Designing a minibinder against MraZ

The target was the transcriptional regulator MraZ from the PVC group.

Target sequence: MSRANVQSAAASVMQPAQTGVLMGRYEHALDPKKRFTIPSEWRAAMGNPDYVYVMPDPASRCLNLIPKAEMEVRLEKLREKALFDPALNEALQTIGANAEQLPLDTQGRIRVSDKFLAFAHLTASVALVGAVRMIKLWDPAALPPEGAVDQAALGAALAKVAF

Starting binder sequence: SIASEILEELESALELAQIMKEKFGDEGVSNRLENYIDLFKDAIEDVEEEADDPAYQRYVETVLSLFYDFVISVLEANA

In silico complex, binder last:
Amino acid sequence: MSRANVQSAAASVMQPAQTGVLMGRYEHALDPKKRFTIPSEWRAAMGNPDYVYVMPDPASRCLNLIPKAEMEVRLEKLREKALFDPALNEALQTIGANAEQLPLDTQGRIRVSDKFLAFAHLTASVALVGAVRMIKLWDPAALPPEGAVDQAALGAALAKVAF
Amino acid sequence: SIASEILEELESALELAQIMKEKFGDEGVSNRLENYIDLFKDAIEDVEEEADDPAYQRYVETVLSLFYDFVISVLEANA
């Protein structure tokens, strides 16, 4: 049995915990049609959207999957400010040209464009990493083995955000 | 039938996407069109079995809506 099936298939009662918070790590194979499932717990935390946004990460060879509600609220606020700031309006055009709206099918799967898959080196599988307000889509080979704890990296990350 | 109506909409959208992909050489537009083409082909494969399922109907409506909004934006940018 796959590890993803054990964690996501548990039609178990989802803990009513952190609505809108995306934490944890999952790995899913890309099926022959290059689709993968967003975990049901994360779909519920995102408000069960009909589509999500995906765009390349500006610093890493990964993709950012951004919940529909999160992205649309932020884009609307930026659009209002851009009426008075040409540089901000130009930045919004760049975001619009590089973000894709990807519908979730009846099984909660998405299909990322071939260009984005190539950008992030996604071929056989995808590691989905929760980053609180979004999901990072990584080539699993670019990540430490699942379950490994890197205390130094954790400490550095906590210091960086003044945790 | 609801299946034939959905199939007709998907096939019309697929044809439009293929025509646009041939007309527009921009890499970003072409890549998004190719992804919609694949989504339409996948949906067409399922129509016979899924057409009466309300969840499938909502999914098709979402894909078509996103696609036609994208088409309008491309045509306006290249008018």

All structures and outcomes below are model predictions, plausible but untested by experiment.

1. The first mutant was N31I/E45L, both in the binder's helix 2. Asn31 had rested against the target's Lys115, and Glu45 had formed a salt bridge with its Lys33. Predicted binding was weaker than for the starting design. Ile31 still met Lys115, but Leu45 only grazed Lys33, so the lost charge pair was a plausible cause.

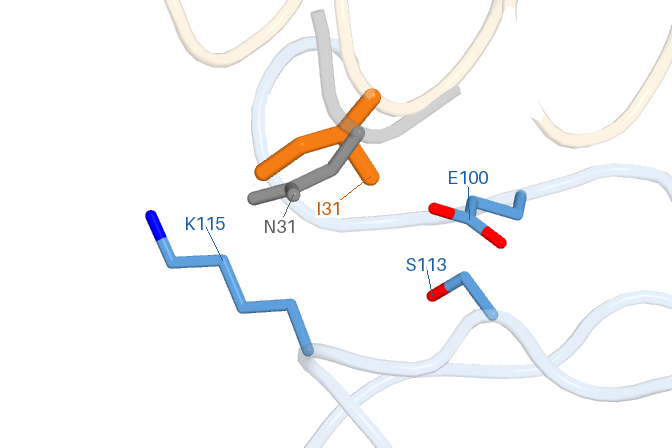
N31I near the target's Glu100, Ser113 and Lys115, with the old side chain gray, the new one orange and target residues blue. Throughout, dashed lines are the polar contacts of just the one model drawn; a bond that most other predictions lack is treated as absent in the text.

2. G25D/Y56F replaced a loop glycine that made no lasting target contact and a helix 3 tyrosine that brushed the target's Thr106. Predicted affinity was essentially unchanged, and the starting design was kept. Asp25 stayed clear and Phe56 brushed Thr106 as before, suggesting that the tyrosine hydroxyl contributed little.

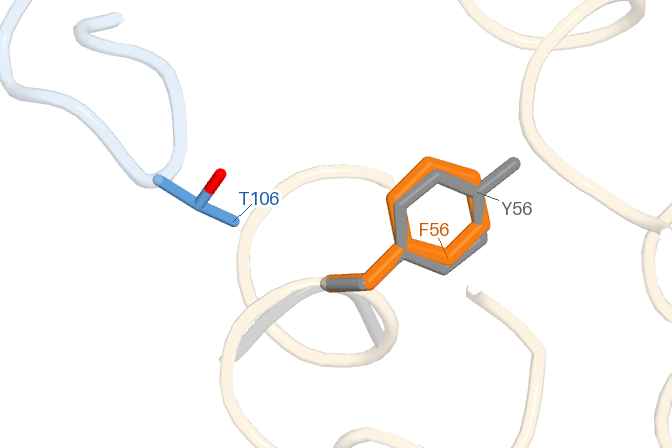
Y56F beside the target's Thr106.

3. N35S/L66M altered both contacting helices. Asn35, in helix 2, had hydrogen-bonded to the backbone and side chain of the target's Arg111 and touched Ser113; Leu66, in helix 3, had nestled against the target's Tyr51, Gln101 and Pro103. The pair was computed to be strongly unfavorable. Ser35, probably too short, lost the hydrogen bonds, and Met66 lost Tyr51. Either could have mattered.

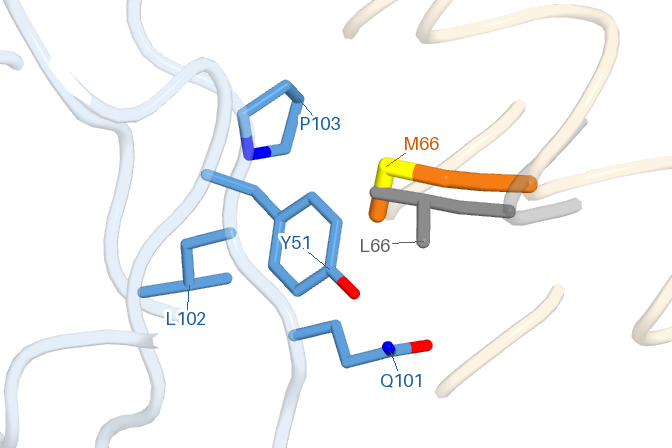
L66M with the target's Tyr51, Gln101, Leu102 and Pro103.

4. Next came D38E/E45D/T62R/V63G. In helix 2, Asp38 and Glu45 had formed salt bridges with the target's Arg111 and Lys33; in helix 3, Thr62 and Val63 had touched its Asp50 and Pro103. These replacements were predicted to destabilize the complex. Asp45 kept its bridge, whereas Glu38 did not, and the binder's Leu39 lost Arg111. Arg62 paired with Asp50 but approached the target's like-charged Lys68. Gly63 gave up most contact with Pro103 and, as glycine often does, may have loosened the helix.

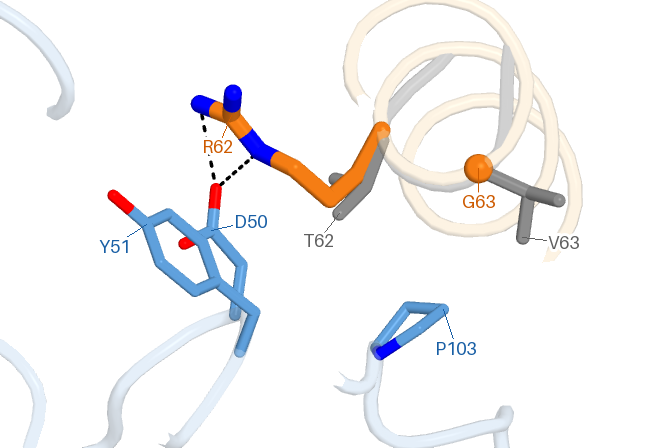
T62R/V63G near the target's Asp50, Tyr51 and Pro103, with the old binder laid onto the new pose.

5. N31S/D69N changed the asparagine beside the target's Lys115 and a helix 3 aspartate outside the interface. Predicted affinity was higher, and this became the best design so far. Ser31 kept the contact and added a hydrogen bond to the Lys115 backbone, while Asn69 stayed away from the target. A small polar side chain seemed to suit position 31, although removing the charge at 69 might also have helped.

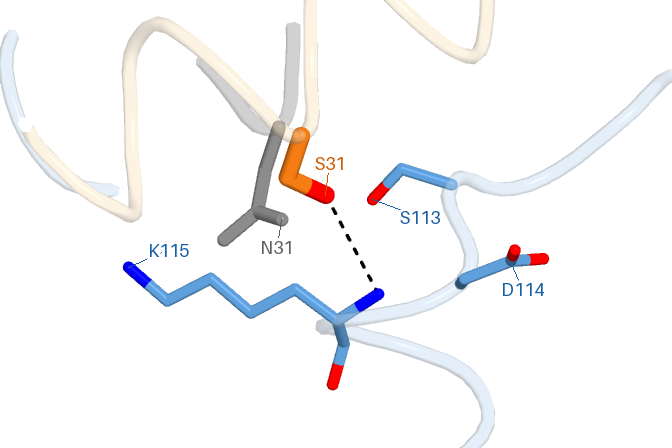
N31S with the target's Ser113, Asp114 and Lys115.

6. In R32Q/D38E/L39D/Y59L, the old helix 2 residues had met the target's Glu100 (Arg32), Arg111 (Asp38), and Pro103 and Arg111 (Leu39). Tyr59, in helix 3, had lain along the target's Pro103, Leu104 and Asp105. The mutant was computed to be unfavorable relative to the best design so far. Gln32 still touched Glu100, and the Arg111 salt bridge passed from position 38 to Asp39. Leu59 met Asp105 and Thr106 instead. Both 39 and 59 had left Pro103, and that lost nonpolar contact perhaps outweighed new backbone hydrogen bonds from the binder's Ser31 and Asn35.

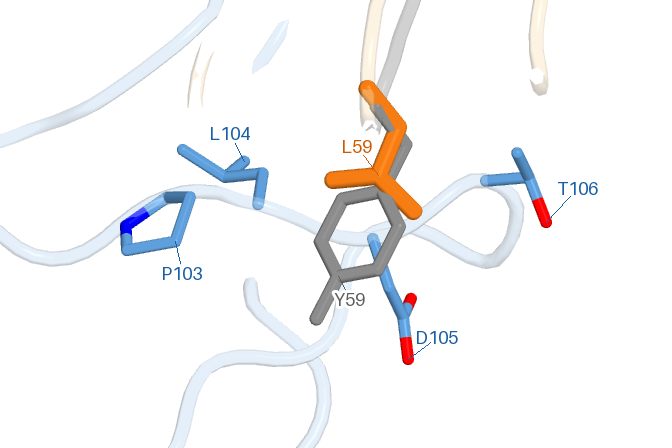
Y59L with the target's Pro103, Leu104, Asp105 and Thr106.

7. S31A/E45K replaced the serine bonded to the target's Lys115 backbone and the glutamate paired with its Lys33. Predicted binding weakened. Ala31 still touched Lys115 but had no hydroxyl to offer, and Lys45 put a positive charge beside Lys33, likely turning attraction into repulsion.

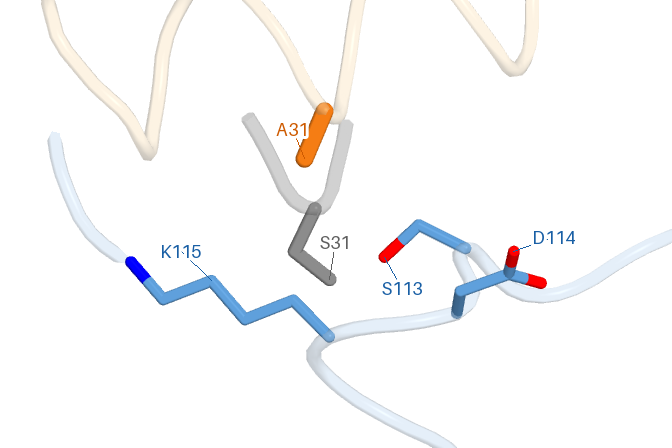
S31A near the target's Ser113, Asp114 and Lys115.

8. L7K/S31D/T62A/L66S involved all three helices. Leu7, in helix 1, had been away from the target, while Ser31 had met the target's Lys115, Thr62 its Asp50, and Leu66 its Tyr51, Gln101 and Pro103. Predicted affinity was far lower. The model could not place this binder reliably, so no new contacts could be read. Shrinking positions 62 and 66 may have removed needed packing, but the new charges could also have interfered.

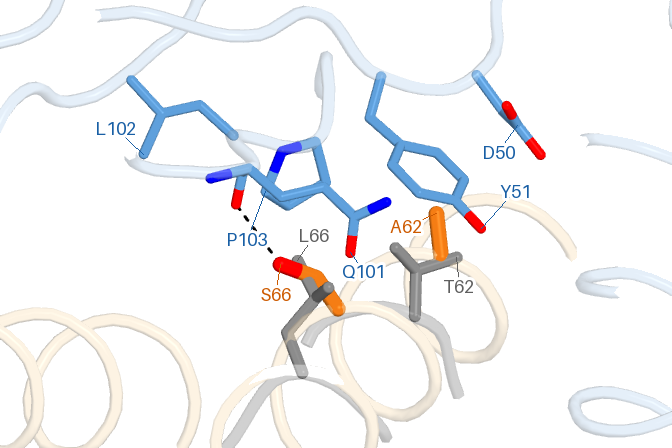
L66S/T62A with the target's Asp50, Tyr51, Gln101, Leu102 and Pro103.

9. E49R/I72G changed residues in helices 2 and 3 that had no lasting contact with the target. The pair was computed to be about neutral and was not kept. Neither new residue reached the target. The binder's Ser31 lost its hydrogen bond without evident cost, a caution against giving that bond too much weight.

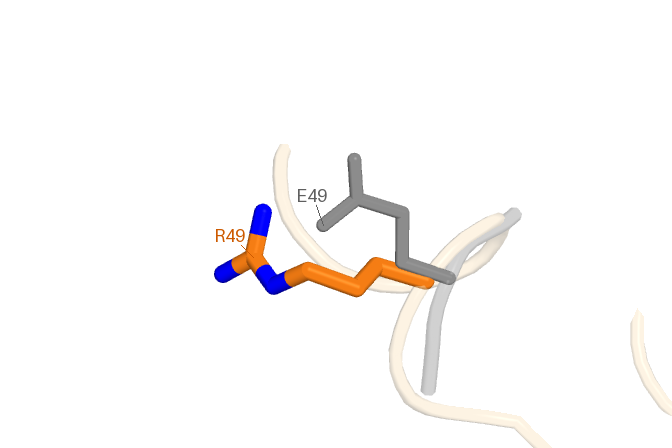
E49R, with no target residue close enough to be drawn.

10. N35Q/L39I/D42A/L66F replaced Asn35, bonded to the target's Arg111; Leu39, against its Pro103 and Arg111; Asp42, a helix 2 salt-bridge partner of its Lys33; and Leu66, against its Tyr51, Gln101 and Pro103. This was predicted to destabilize the complex greatly. The binder adopted a different pose: Gln35 met the target's Tyr26 and Glu27, Ile39 its His28, and Ala42 its Gln107 and Arg109, while Phe66 left the interface. Disturbing several anchors together probably undid the original fit, and no single replacement could be blamed.

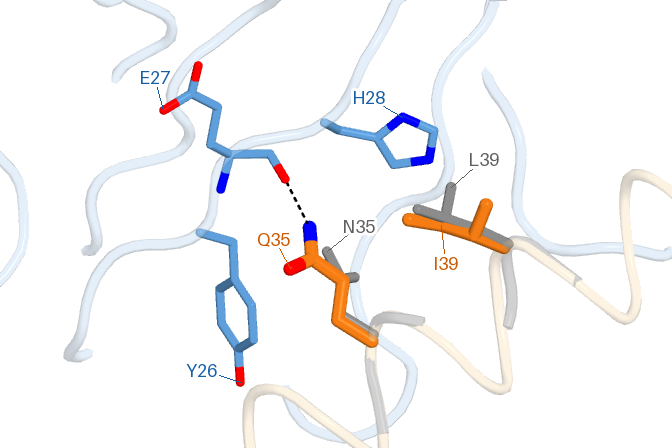
N35Q/L39I near the target's Tyr26, Glu27 and His28, with the old binder laid onto the new pose.

11. S31V/A55M changed the serine bonded to the target's Lys115 and a helix 3 alanine that skimmed its Thr106. Predicted affinity fell. Met55 made fuller contact with Thr106, and Val31 touched Lys115 without hydrogen bonding. As with isoleucine and alanine, a nonpolar residue at 31 accompanied a setback, though none was tested alone.

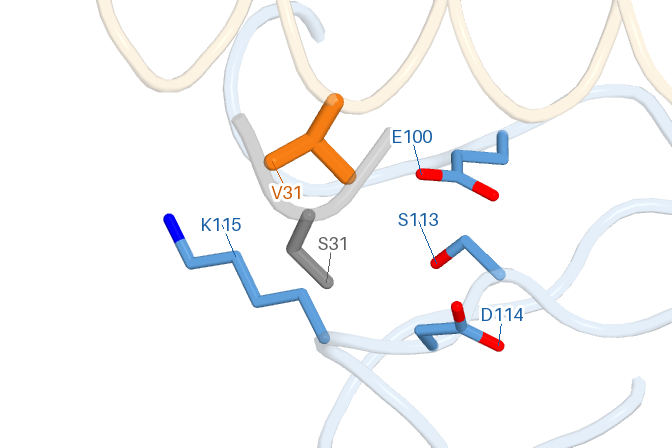
S31V with the target's Glu100, Ser113, Asp114 and Lys115.

12. Y36H/D38E lay in helix 2, where Tyr36 had grazed the target's Gln101 and Asp38 had formed a salt bridge with its Arg111. Predicted binding was stronger, making this the best design so far. His36 had no persistent target contact, and Glu38 leaned on Arg111 without the bridge. The contacts did not explain the gain, but the bridge appeared dispensable, so D38E was probably not the main problem in mutants 4 and 6.

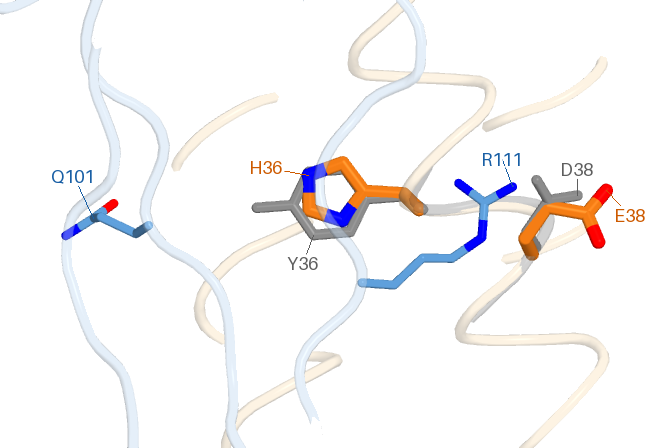
D38E/Y36H with the target's Gln101 and Arg111.

13. In L39I/E50Q/E61A/S65E, Leu39 had by now been touching only the target's Pro103, and the binder's Glu50 (helix 2), Glu61 and Ser65 (helix 3) had been off the interface. The set was computed to be favorable and was carried forward. Ile39 reached both Pro103 and Arg111, Gln50 lightly touched the target's Thr106, and Ala61 and Glu65 stayed clear. Isoleucine's branched shape may have fitted better, though its share of the gain was not isolated.

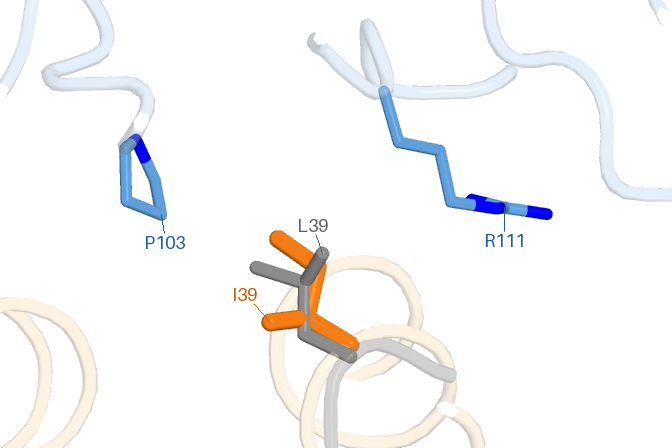
L39I with the target's Pro103 and Arg111.

14. E49R/A55K replaced the noncontacting Glu49 and the alanine skimming the target's Thr106. Predicted affinity stayed about level, so the best design so far was retained. Arg49 again made no contact. Lys55 lay against Thr106 and hydrogen-bonded to its backbone, and the binder's Gln50 and Tyr56 also engaged that threonine. As with Met55, extra contact at this target loop seemed to offer little.

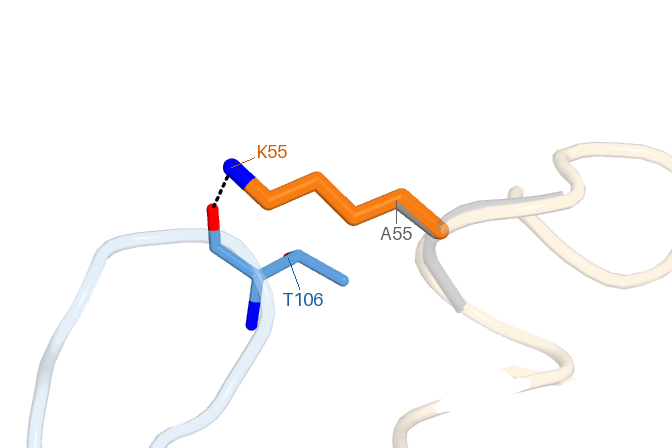
A55K beside the target's Thr106, with the old binder laid onto the new pose.

15. N35S/E45D shortened the asparagine hydrogen-bonded to the target's Arg111 and the glutamate paired with its Lys33. Predicted binding was much weaker, and the pose shifted. Asp45 kept the salt bridge, but Ser35 retained only contact with the target's Ser113. Together with mutant 3, this pointed to the lost Arg111 hydrogen bonds as the likely cause.

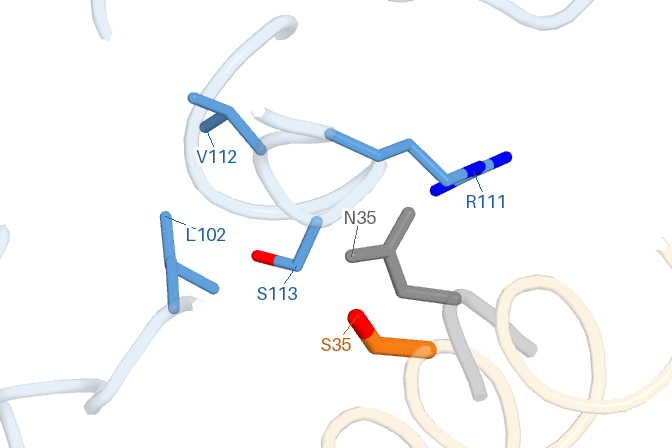
N35S with the target's Leu102, Arg111, Val112 and Ser113.

The best design overall was mutant 13, carrying N31S/Y36H/D38E/L39I/E50Q/E61A/S65E/D69N. Its predicted affinity was far higher than at the start, and its interface was modelled with confidence.

Final binder sequence: SIASEILEELESALELAQIMKEKFGDEGVSSRLENHIEIFKDAIEDVEEQADDPAYQRYVATVLELFYNFVISVLEANA

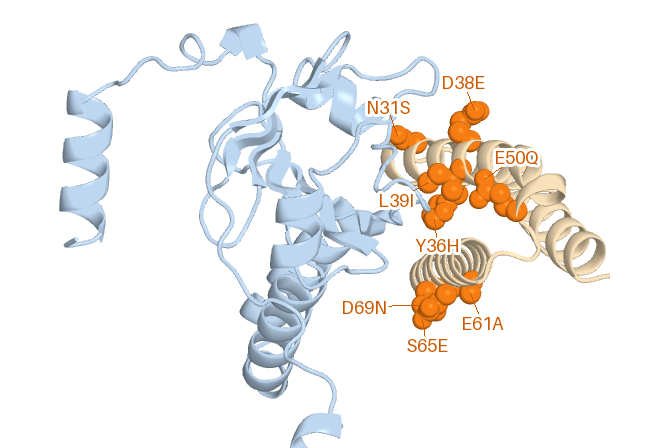
The whole final complex, with the target pale blue, the binder pale orange and side chains differing from the start as orange spheres.

For this target, the predictions favored an interface carried by binder helices 2 and 3. They most clearly favored Asn35, hydrogen-bonded to the target's Arg111; every mutant that replaced it had much weaker predicted binding. They also favored nonpolar contact around the target's Pro103 from Ile39, Tyr59, Val63 and Leu66, with Leu66 and Thr62 reaching the target's Tyr51. Acidic residues at binder positions 42 and 45 suited the target's Lys33, and Arg32 and Glu38 rested against its Glu100 and Arg111. Serine was preferred at 31, although its hydrogen bond was absent from the final model.

With the caveat that replacements always came in groups, the predictions argued against resizing Asn35, stripping side chains from around Pro103, placing a nonpolar residue at 31, or removing or reversing the negative charge at 45. Added contact with the target's Thr106 from position 55 brought no predicted benefit.